# Side-chain preferences of a nanobody designed against an Alistipes dehydratase-domain protein

The target is a polyketide synthase dehydratase domain-containing protein from Alistipes, possibly represented here by a single domain. Its site spans helical residues, neighbouring strands and loops, and combines nonpolar side chains with a few charged ones.

Target sequence: MLRNELYTLEQLGGGPAEGAARCFRVRLNAAHPLFAGHFPGQPVLPGVCTLDMVREALSEAVGRPCRFTAVRDCKFTAPVDPRLTQQLEISLRADAGRIDATVTDRERTVLKLKASYTDLHV

Starting nanobody (VHH) sequence: QLQLVESGGGLVQAGGSMRLSCAASGTGFIIGMGWHRQAPGKQRELVAYILFEITEYDDSVKGRFTISRDNTKNTVYLQMNSLKVEDTAVYYCAALELGFGLGWYWGQGTQVTVSS

Co-folded model of the target and the binder:
Amino acid sequence: MLRNELYTLEQLGGGPAEGAARCFRVRLNAAHPLFAGHFPGQPVLPGVCTLDMVREALSEAVGRPCRFTAVRDCKFTAPVDPRLTQQLEISLRADAGRIDATVTDRERTVLKLKASYTDLHV
Amino acid sequence: QLQLVESGGGLVQAGGSMRLSCAASGTGFIIGMGWHRQAPGKQRELVAYILFEITEYDDSVKGRFTISRDNTKNTVYLQMNSLKVEDTAVYYCAALELGFGLGWYWGQGTQVTVSS
């Protein structure tokens, strides 16, 4: 389980209104064993972990567990070295099963994502 | 659940070529697929993978092996050229699924034997 081991996630702002932007802060655990194995001497956050962070943030925004069903656009635009980056910010808009998200390190874009999703029906 | 079926293994002479394929079936959203191998008495090791736009190869196979993916069939291929005896191993297909969390799935494996 990556959340609460590799990183913590905190919702910052954004209204509860549909279509409103939601903002989240990610705090990385630079001591996580993943970084020793990926890669020795040059630790890098794997892009799949950043995608899972967005999925967790989406689930928080929706209030139910979510999963992606299609990716229309996904760009990993900068690497994340946990020795240099301790926090990331996620900004997302989600409506009608579609999400647009940007992950940033301060002003540097790390990931841009446009995807479709579904939630767990209860 | 996600199921992976490998095919294409067998016996080949050193210097020869072989193509492996792996078809995924199930309802998951597959974000990456690849191949690992396990030689007798050794640990399973990465050979090659595709994650979205990114491919990665183990140094020992660069220039000889090519990974490709057909997203319309959820199928990944490994073209293996200039095969060496040390490429002898069980080759496992792997898929990375992003469901309600990250999941890593394995096929049953296919034997590749390279004879000198």
């Amino acid at each position: 389980m990556l959340r609460n081991e590799l990183y913590t996630l905190e919702q910052l702002g954004g209204g509860p209104a549909e279509g409103a932007a939601r903002c989240f802060r990610v705090r990385l655990n630079a001591a996580h064993p993943l970084f020793a194995g990926h890669f020795p001497g040059q630790p890098v956050l794997p892009g799949v972990c950043t995608l899972d962070m967005v999925r967790e943030a989406l689930s928080e925004a929706v209030g139910r567990p979510c999963r992606f069903t299609a990716v229309r656009d996904c760009k990993f635009t900068a690497p994340v070295d946990p020795r240099l980056t301790q926090q990331l910010e996620i900004s997302l808009r989600a409506d009608a099963g579609r999400i647009d998200a940007t992950v940033t390190d301060r002003e540097r874009t790390v990931l841009k994502l446009k995807a479709s999703y579904t939630d767990l029906h209860v | 659940q996600l199921q992976l079926v490998e095919s294409g293994g067998g016996l080949v002479q050193a210097g020869g070529s072989m193509r492996l394929s792996c078809a995924a079936s199930g309802t998951g959203f597959i974000i990456g697929m690849g191949w690992h191998r396990q030689a007798p008495g050794k640990q399973r090791e990465l050979v090659a993978y595709i994650l979205f736009e990114i491919t990665e190869y183990d140094d020992s196979v660069k220039g000889r092996f090519t990974i490709s993916r057909d997203n319309t069939k959820n199928t990944v291929y490994l073209q293996m050229n200039s095969l060496k005896v040390e490429d002898t191993a069980v080759y496992y297909c792997a898929a990375l699924e992003l469901g309600f969390g990250l999941g890593w799935y394995w096929g049953q494996g296919t034997q590749v034997t390279v004879s000198s």

All structures are predicted, and the binding outcomes are computed from them rather than measured. Numbering is sequential along each chain and follows no antibody scheme. Each mutant is compared with the parent sequence, meaning the best design up to that point, and every swap is in the binder.

## G99L

Predicted affinity decreases with G99L. In the parent, this CDR3 glycine only grazes target R55, C66 and R67, and with leucine the binder cannot be placed reliably. The loop may need glycine's small size or backbone freedom here.

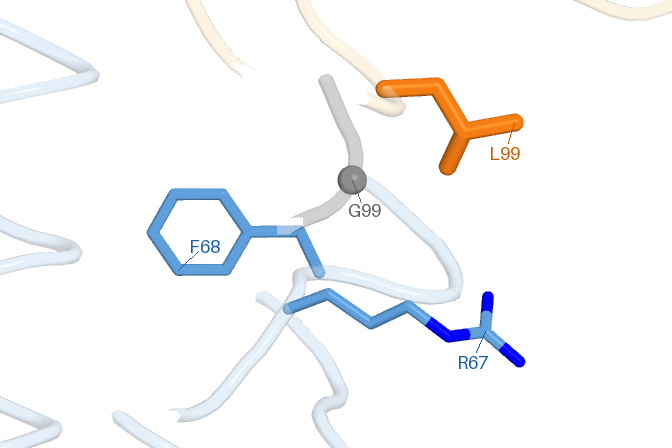
G99L near target R67 and F68, with the old residue in gray, the new side chain in orange and target residues in blue. Throughout, dashed lines are the polar contacts of just the one model drawn; a bond that most other predictions lack is treated as absent in the text.

## F29L

F29L, in CDR1, is expected to help. Phenylalanine lies against target F68, T69, A70 and V71, and leucine keeps all but T69. In CDR3, L102 gains target L2 while L98 loses target R55. A smaller, more flexible hydrophobic group may fit this stretch more easily. The swap enters the parent sequence.

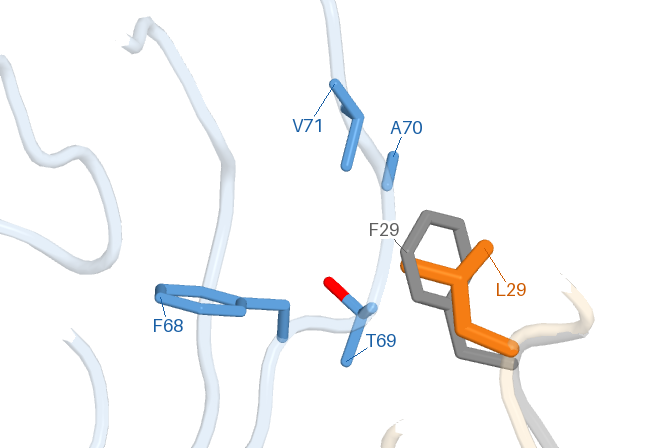
F29L beside target F68, T69, A70 and V71.

## I54D

I54D leaves predicted affinity about the same. Neither residue at this CDR2 position makes a steady contact with the target, which probably explains why a charge is tolerated. The parent keeps I54.

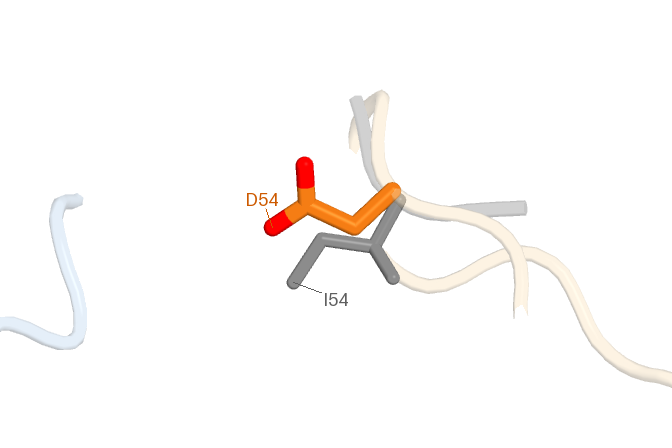
I54D, with no target residue near enough to draw.

## L29Y

With L29Y, predicted affinity is much lower. Leucine rests on target F68, A70 and V71, whereas the tyrosine mutant has no dependable pose. Since phenylalanine is accommodated in the starting design, the hydroxyl may add a steric or desolvation cost beyond that of the ring.

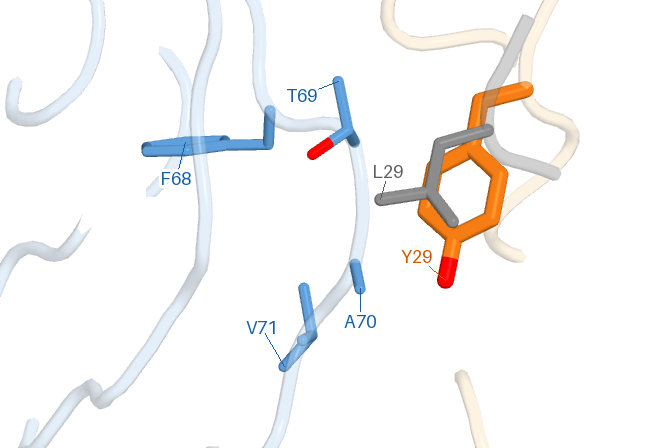
L29Y with target residues F68 to V71.

## F52V + L102M

F52V + L102M is expected to hurt severely. In the parent, F52 of CDR2 sits among target L51, V71, C74 and F76, and L102 of CDR3 meets target L2 and V48. The mutant's placement is uncertain. Valine may underfill the first patch and methionine may fit the second poorly, but their effects cannot be separated.

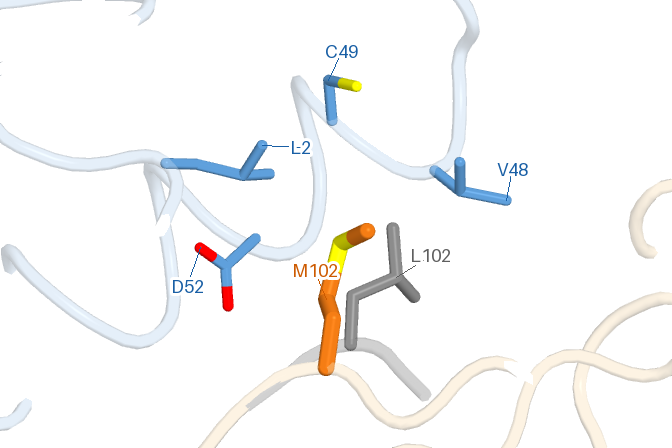
The L102M swap near target L2, V48, C49 and D52.

## Y49L + F52Y

Predicted affinity decreases sharply with Y49L + F52Y, both in CDR2. The first swap removes a ring that touches target V44, and the second adds a hydroxyl to the ring facing target L51, V71, C74 and F76. Burying that polar group could be costly, although no reliable complex emerges and either swap may be responsible.

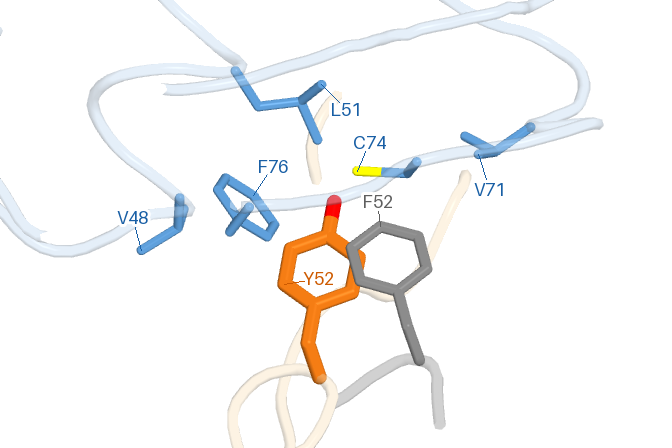
The F52Y swap among target V48, L51, V71, C74 and F76.

## F52G

F52G alone gives a far lower predicted affinity. The contacts with target L51, V71, C74 and F76 disappear, and glycine makes no steady ones in their place. This suggests that the phenyl ring is a hydrophobic anchor.

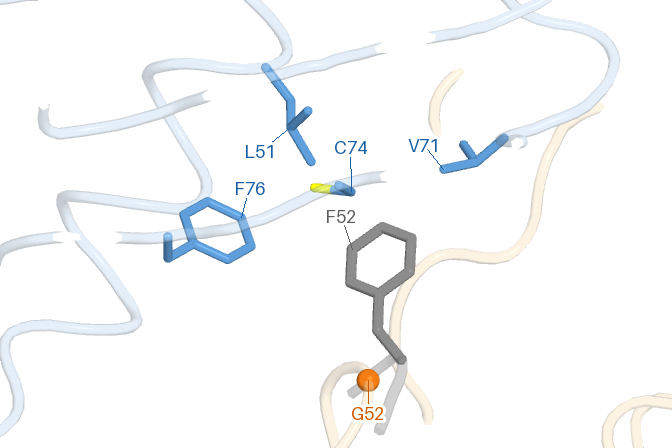
F52G facing target L51, V71, C74 and F76.

## T27W + G99Y

T27W + G99Y is expected to hurt greatly. T27 of CDR1 brushes target R67, and G99 lies just within reach of target R55, C66 and R67. With large aromatics at both positions, the binder has no well-defined pose. Crowding at 99 would agree with G99L, but the tryptophan may also contribute.

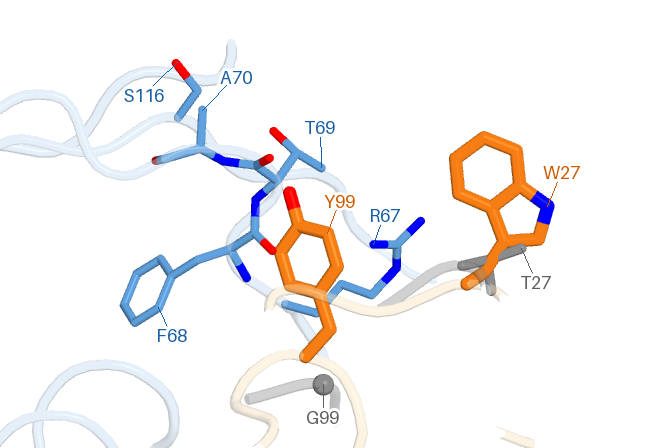
T27W + G99Y laid onto the parent's pose, with target R67, F68, T69, A70 and S116.

## L102Y

Predicted affinity is far lower for L102Y. Leucine fits against target L2 and V48, and the mutant cannot be positioned with confidence. The long, rigid phenol is plausibly too large for this space.

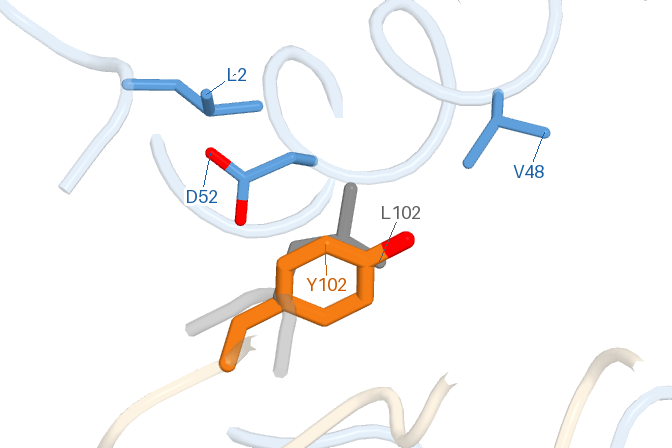
L102Y laid onto the parent's pose, near target L2, V48 and D52.

## G101P

G101P brings a large decrease in predicted affinity. This CDR3 glycine has only glancing contact with target D52 and R55, yet proline leaves the complex unresolved. Proline restricts the backbone and removes its amide hydrogen, which may distort the loop between binder F100 and L102.

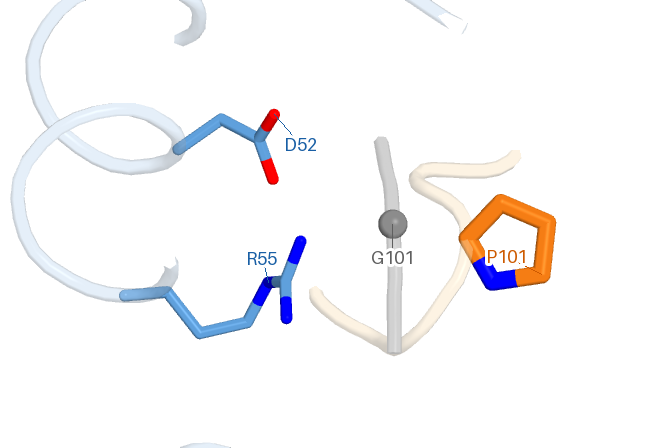
G101P next to target D52 and R55.

## L29F + G99Q

For L29F + G99Q, predicted affinity is much lower. The parent's L29 touches target F68, A70 and V71, and its G99 skims R55, C66 and R67; the mutant has no trustworthy pose. Restoring F29 undoes an earlier gain, but the starting design docks with that residue, so the lost pose points to glutamine at 99.

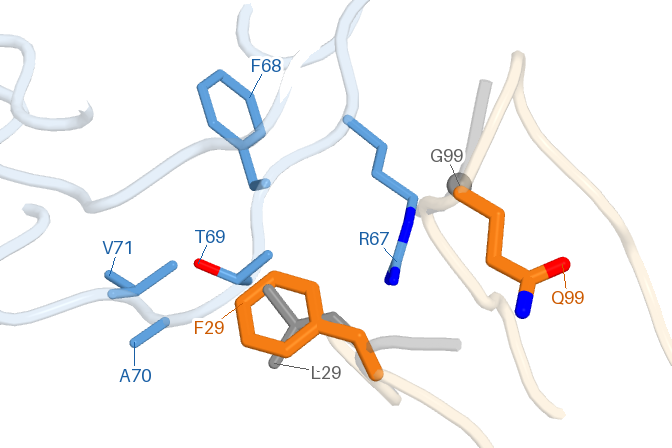
L29F + G99Q along target residues R67 to V71.

## L96F + G101K

Predicted affinity increases with L96F + G101K, both in CDR3. F96 retains leucine's contact with target V48, and K101 remains at the fringe of target D52 and R55, with no evident salt bridge. The pose shifts: binder I31, L46 and L51 gain target V48, F39 and G47, respectively, while binder F52 loses target F76.

A broader nonpolar surface at 96 or a positive charge near target D52 could contribute, but neither swap is tested alone. Position 101 can evidently hold a side chain, which supports a backbone explanation for the proline result. Both swaps join F29L in the parent sequence.

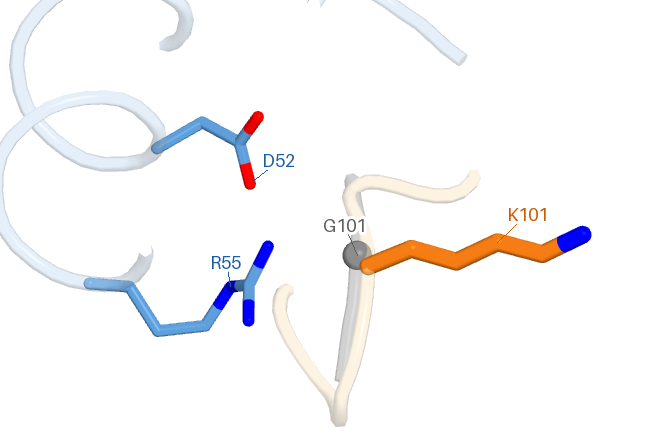
The G101K swap beside target D52 and R55.

## L29Q

L29Q is expected to hurt badly. In this parent, leucine's only firm partner is target F68, yet glutamine leaves the binder without a reliable placement. An amide of broadly similar size appears to be a poor substitute for hydrocarbon here.

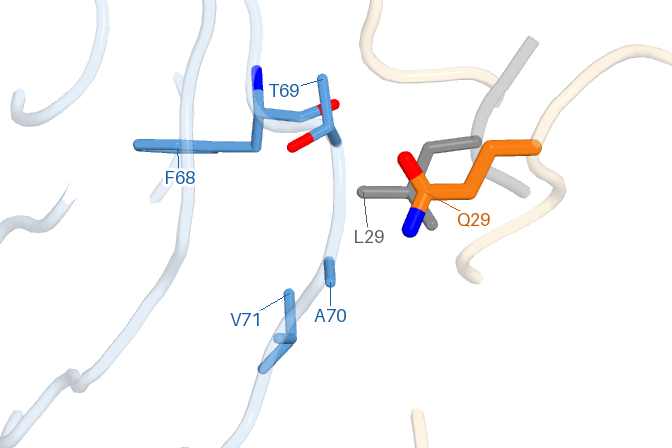
L29Q near target F68, T69, A70 and V71.

## L102I

Predicted affinity decreases steeply with L102I. Leucine reaches target L2, V48 and D52, while isoleucine keeps only L2 and V48. The two are isomers, so shape is the likely cause: branching nearer the backbone may alter the side chain's reach or strain the loop.

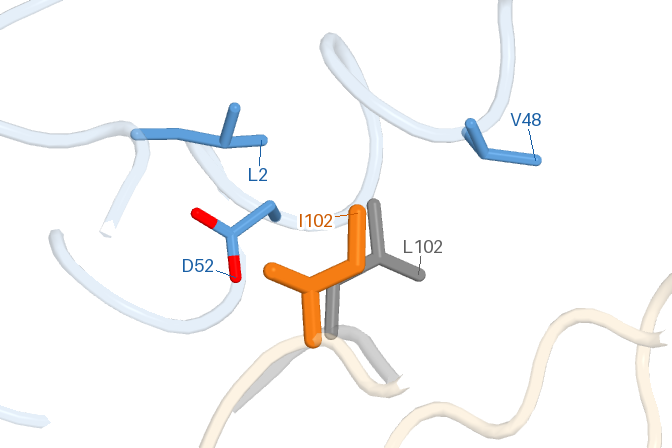
L102I with target L2, V48 and D52.

## E56D + G99L

E56D + G99L has a much lower predicted affinity. E56 of CDR2 leans on target F39, G99 lightly meets target R55, C66 and R67, and the mutant yields no convincing pose. G99L is already unfavorable alone in the starting design, making it a likely contributor, while the cost of shortening E56 is unknown.

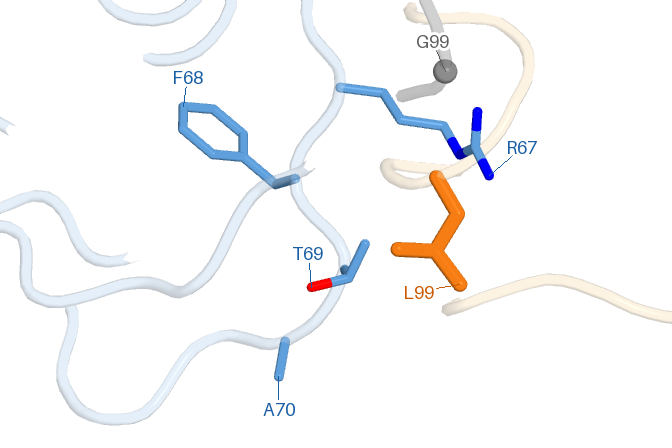
The G99L swap near target R67, F68, T69 and A70.

## E56I

Predicted affinity is higher with E56I. The pose shifts, and position 56 exchanges target F39 for V44. Binder L46 and Y49 also settle on V44, and binder F52 regains target F76. In return, binder L29, L46 and L51 lose their packing against target F68, F39 and G47, respectively. Replacing a carboxylate with hydrocarbon plausibly lets a nonpolar cluster close around V44. The swap is carried into the parent sequence.

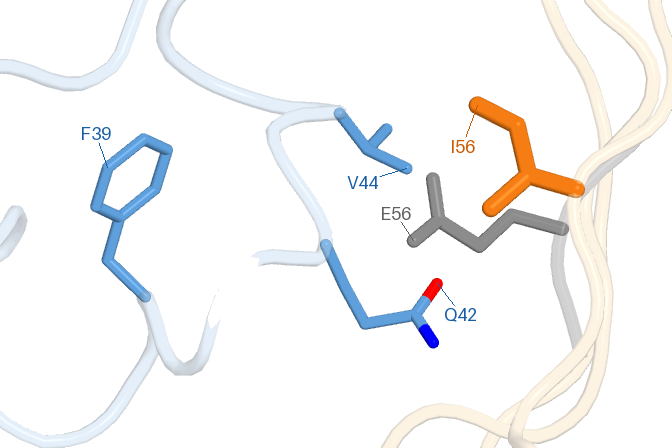
E56I among target F39, Q42 and V44.

## I54D again

In the updated parent, I54D leaves predicted affinity essentially unchanged. I54 now lies against target F76, and aspartate replaces that contact with a hydrogen bond to the F76 backbone. Binder L46 also gains target G41. The new bond may roughly offset the lost packing and the cost of desolvating a charge. I54 is retained.

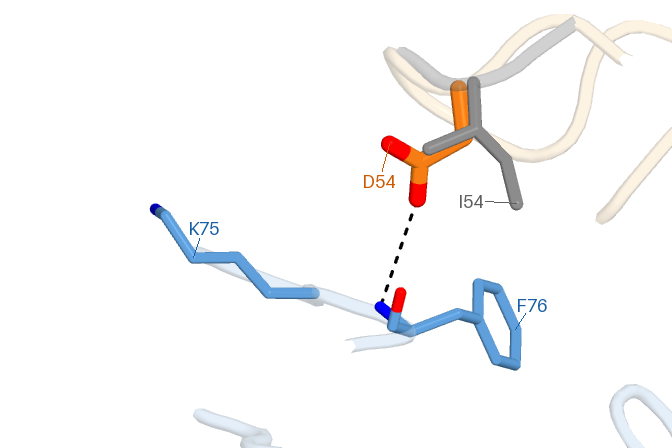
I54D beside target K75 and F76.

## W104M

W104M is expected to make little difference. The CDR3 tryptophan touches target L45, whereas methionine finds no steady partner. That contact therefore seems dispensable, and the parent stays as it is.

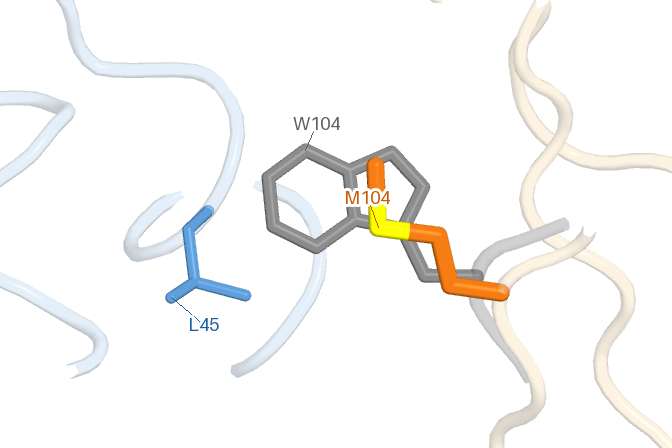
W104M near target L45.

## L29M

Predicted affinity holds about level with L29M. Leucine now only grazes target F68 and V71, while methionine lies along F68, T69, A70 and V71. The contacts do not explain why this closer packing brings no gain, and L29 remains.

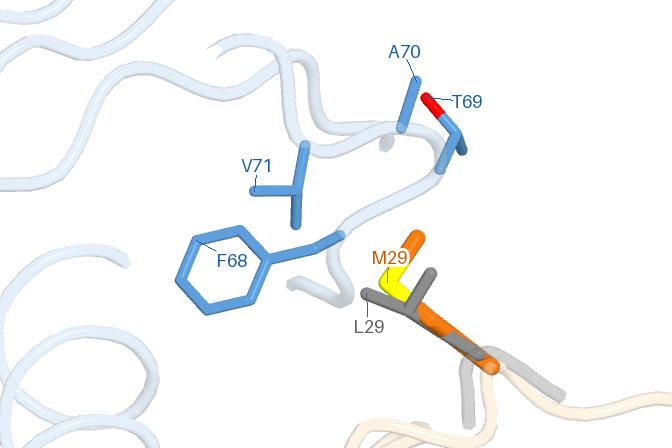
L29M alongside target F68, T69, A70 and V71.

## The resulting design and what the target favors

The best design of the series carries F29L + E56I + L96F + G101K. Its interface is modelled with confidence, and its predicted affinity is much higher than that of the starting design.

Final sequence: QLQLVESGGGLVQAGGSMRLSCAASGTGLIIGMGWHRQAPGKQRELVAYILFEITIYDDSVKGRFTISRDNTKNTVYLQMNSLKVEDTAVYYCAAFELGFKLGWYWGQGTQVTVSS

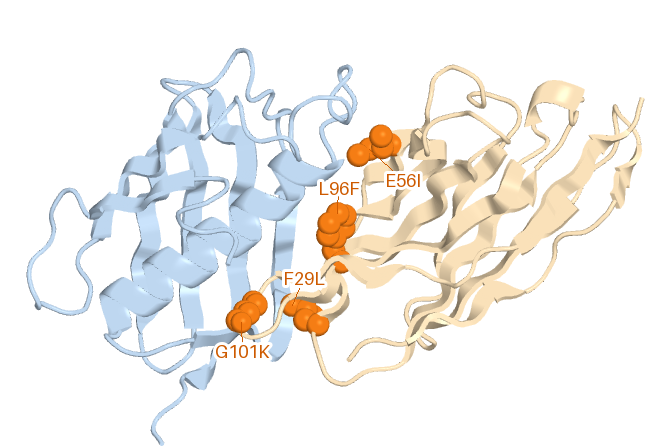
The whole final complex, with the target in pale blue, the binder in pale orange and side chains that differ from the start as orange spheres.

The predictions favor a largely hydrophobic interface carried by CDR2 and CDR3. In CDR2, position 52 prefers phenylalanine against target V71, C74 and F76. Removing the ring is expected to hurt greatly, and the paired swaps containing valine or tyrosine also fare very poorly. Isoleucine is preferred to glutamate at 56, where it joins binder Y49, L51 and framework L46 around target V44.

In CDR3, F96 covers target V44, L45 and V48, and is favored as a pair with K101. Position 102 prefers the particular shape of leucine against target L2, V48 and D52. Binder L98 meets target L51, D52, R55 and F68, while binder F100 contacts target P65, C66, R67 and L120 and forms a backbone hydrogen bond to R55. Neither L98 nor F100 is varied, so their importance is inferred from contacts alone.

Position 29 in CDR1 does best with a flexible nonpolar side chain, leucine or methionine, even though L29 makes little contact in the final pose. Positions 54 and 104 are more permissive, accepting aspartate and methionine, respectively. The predictions argue against tyrosine or glutamine at 29, bulky replacements for glycine at 99, proline at 101, and isoleucine or tyrosine at 102.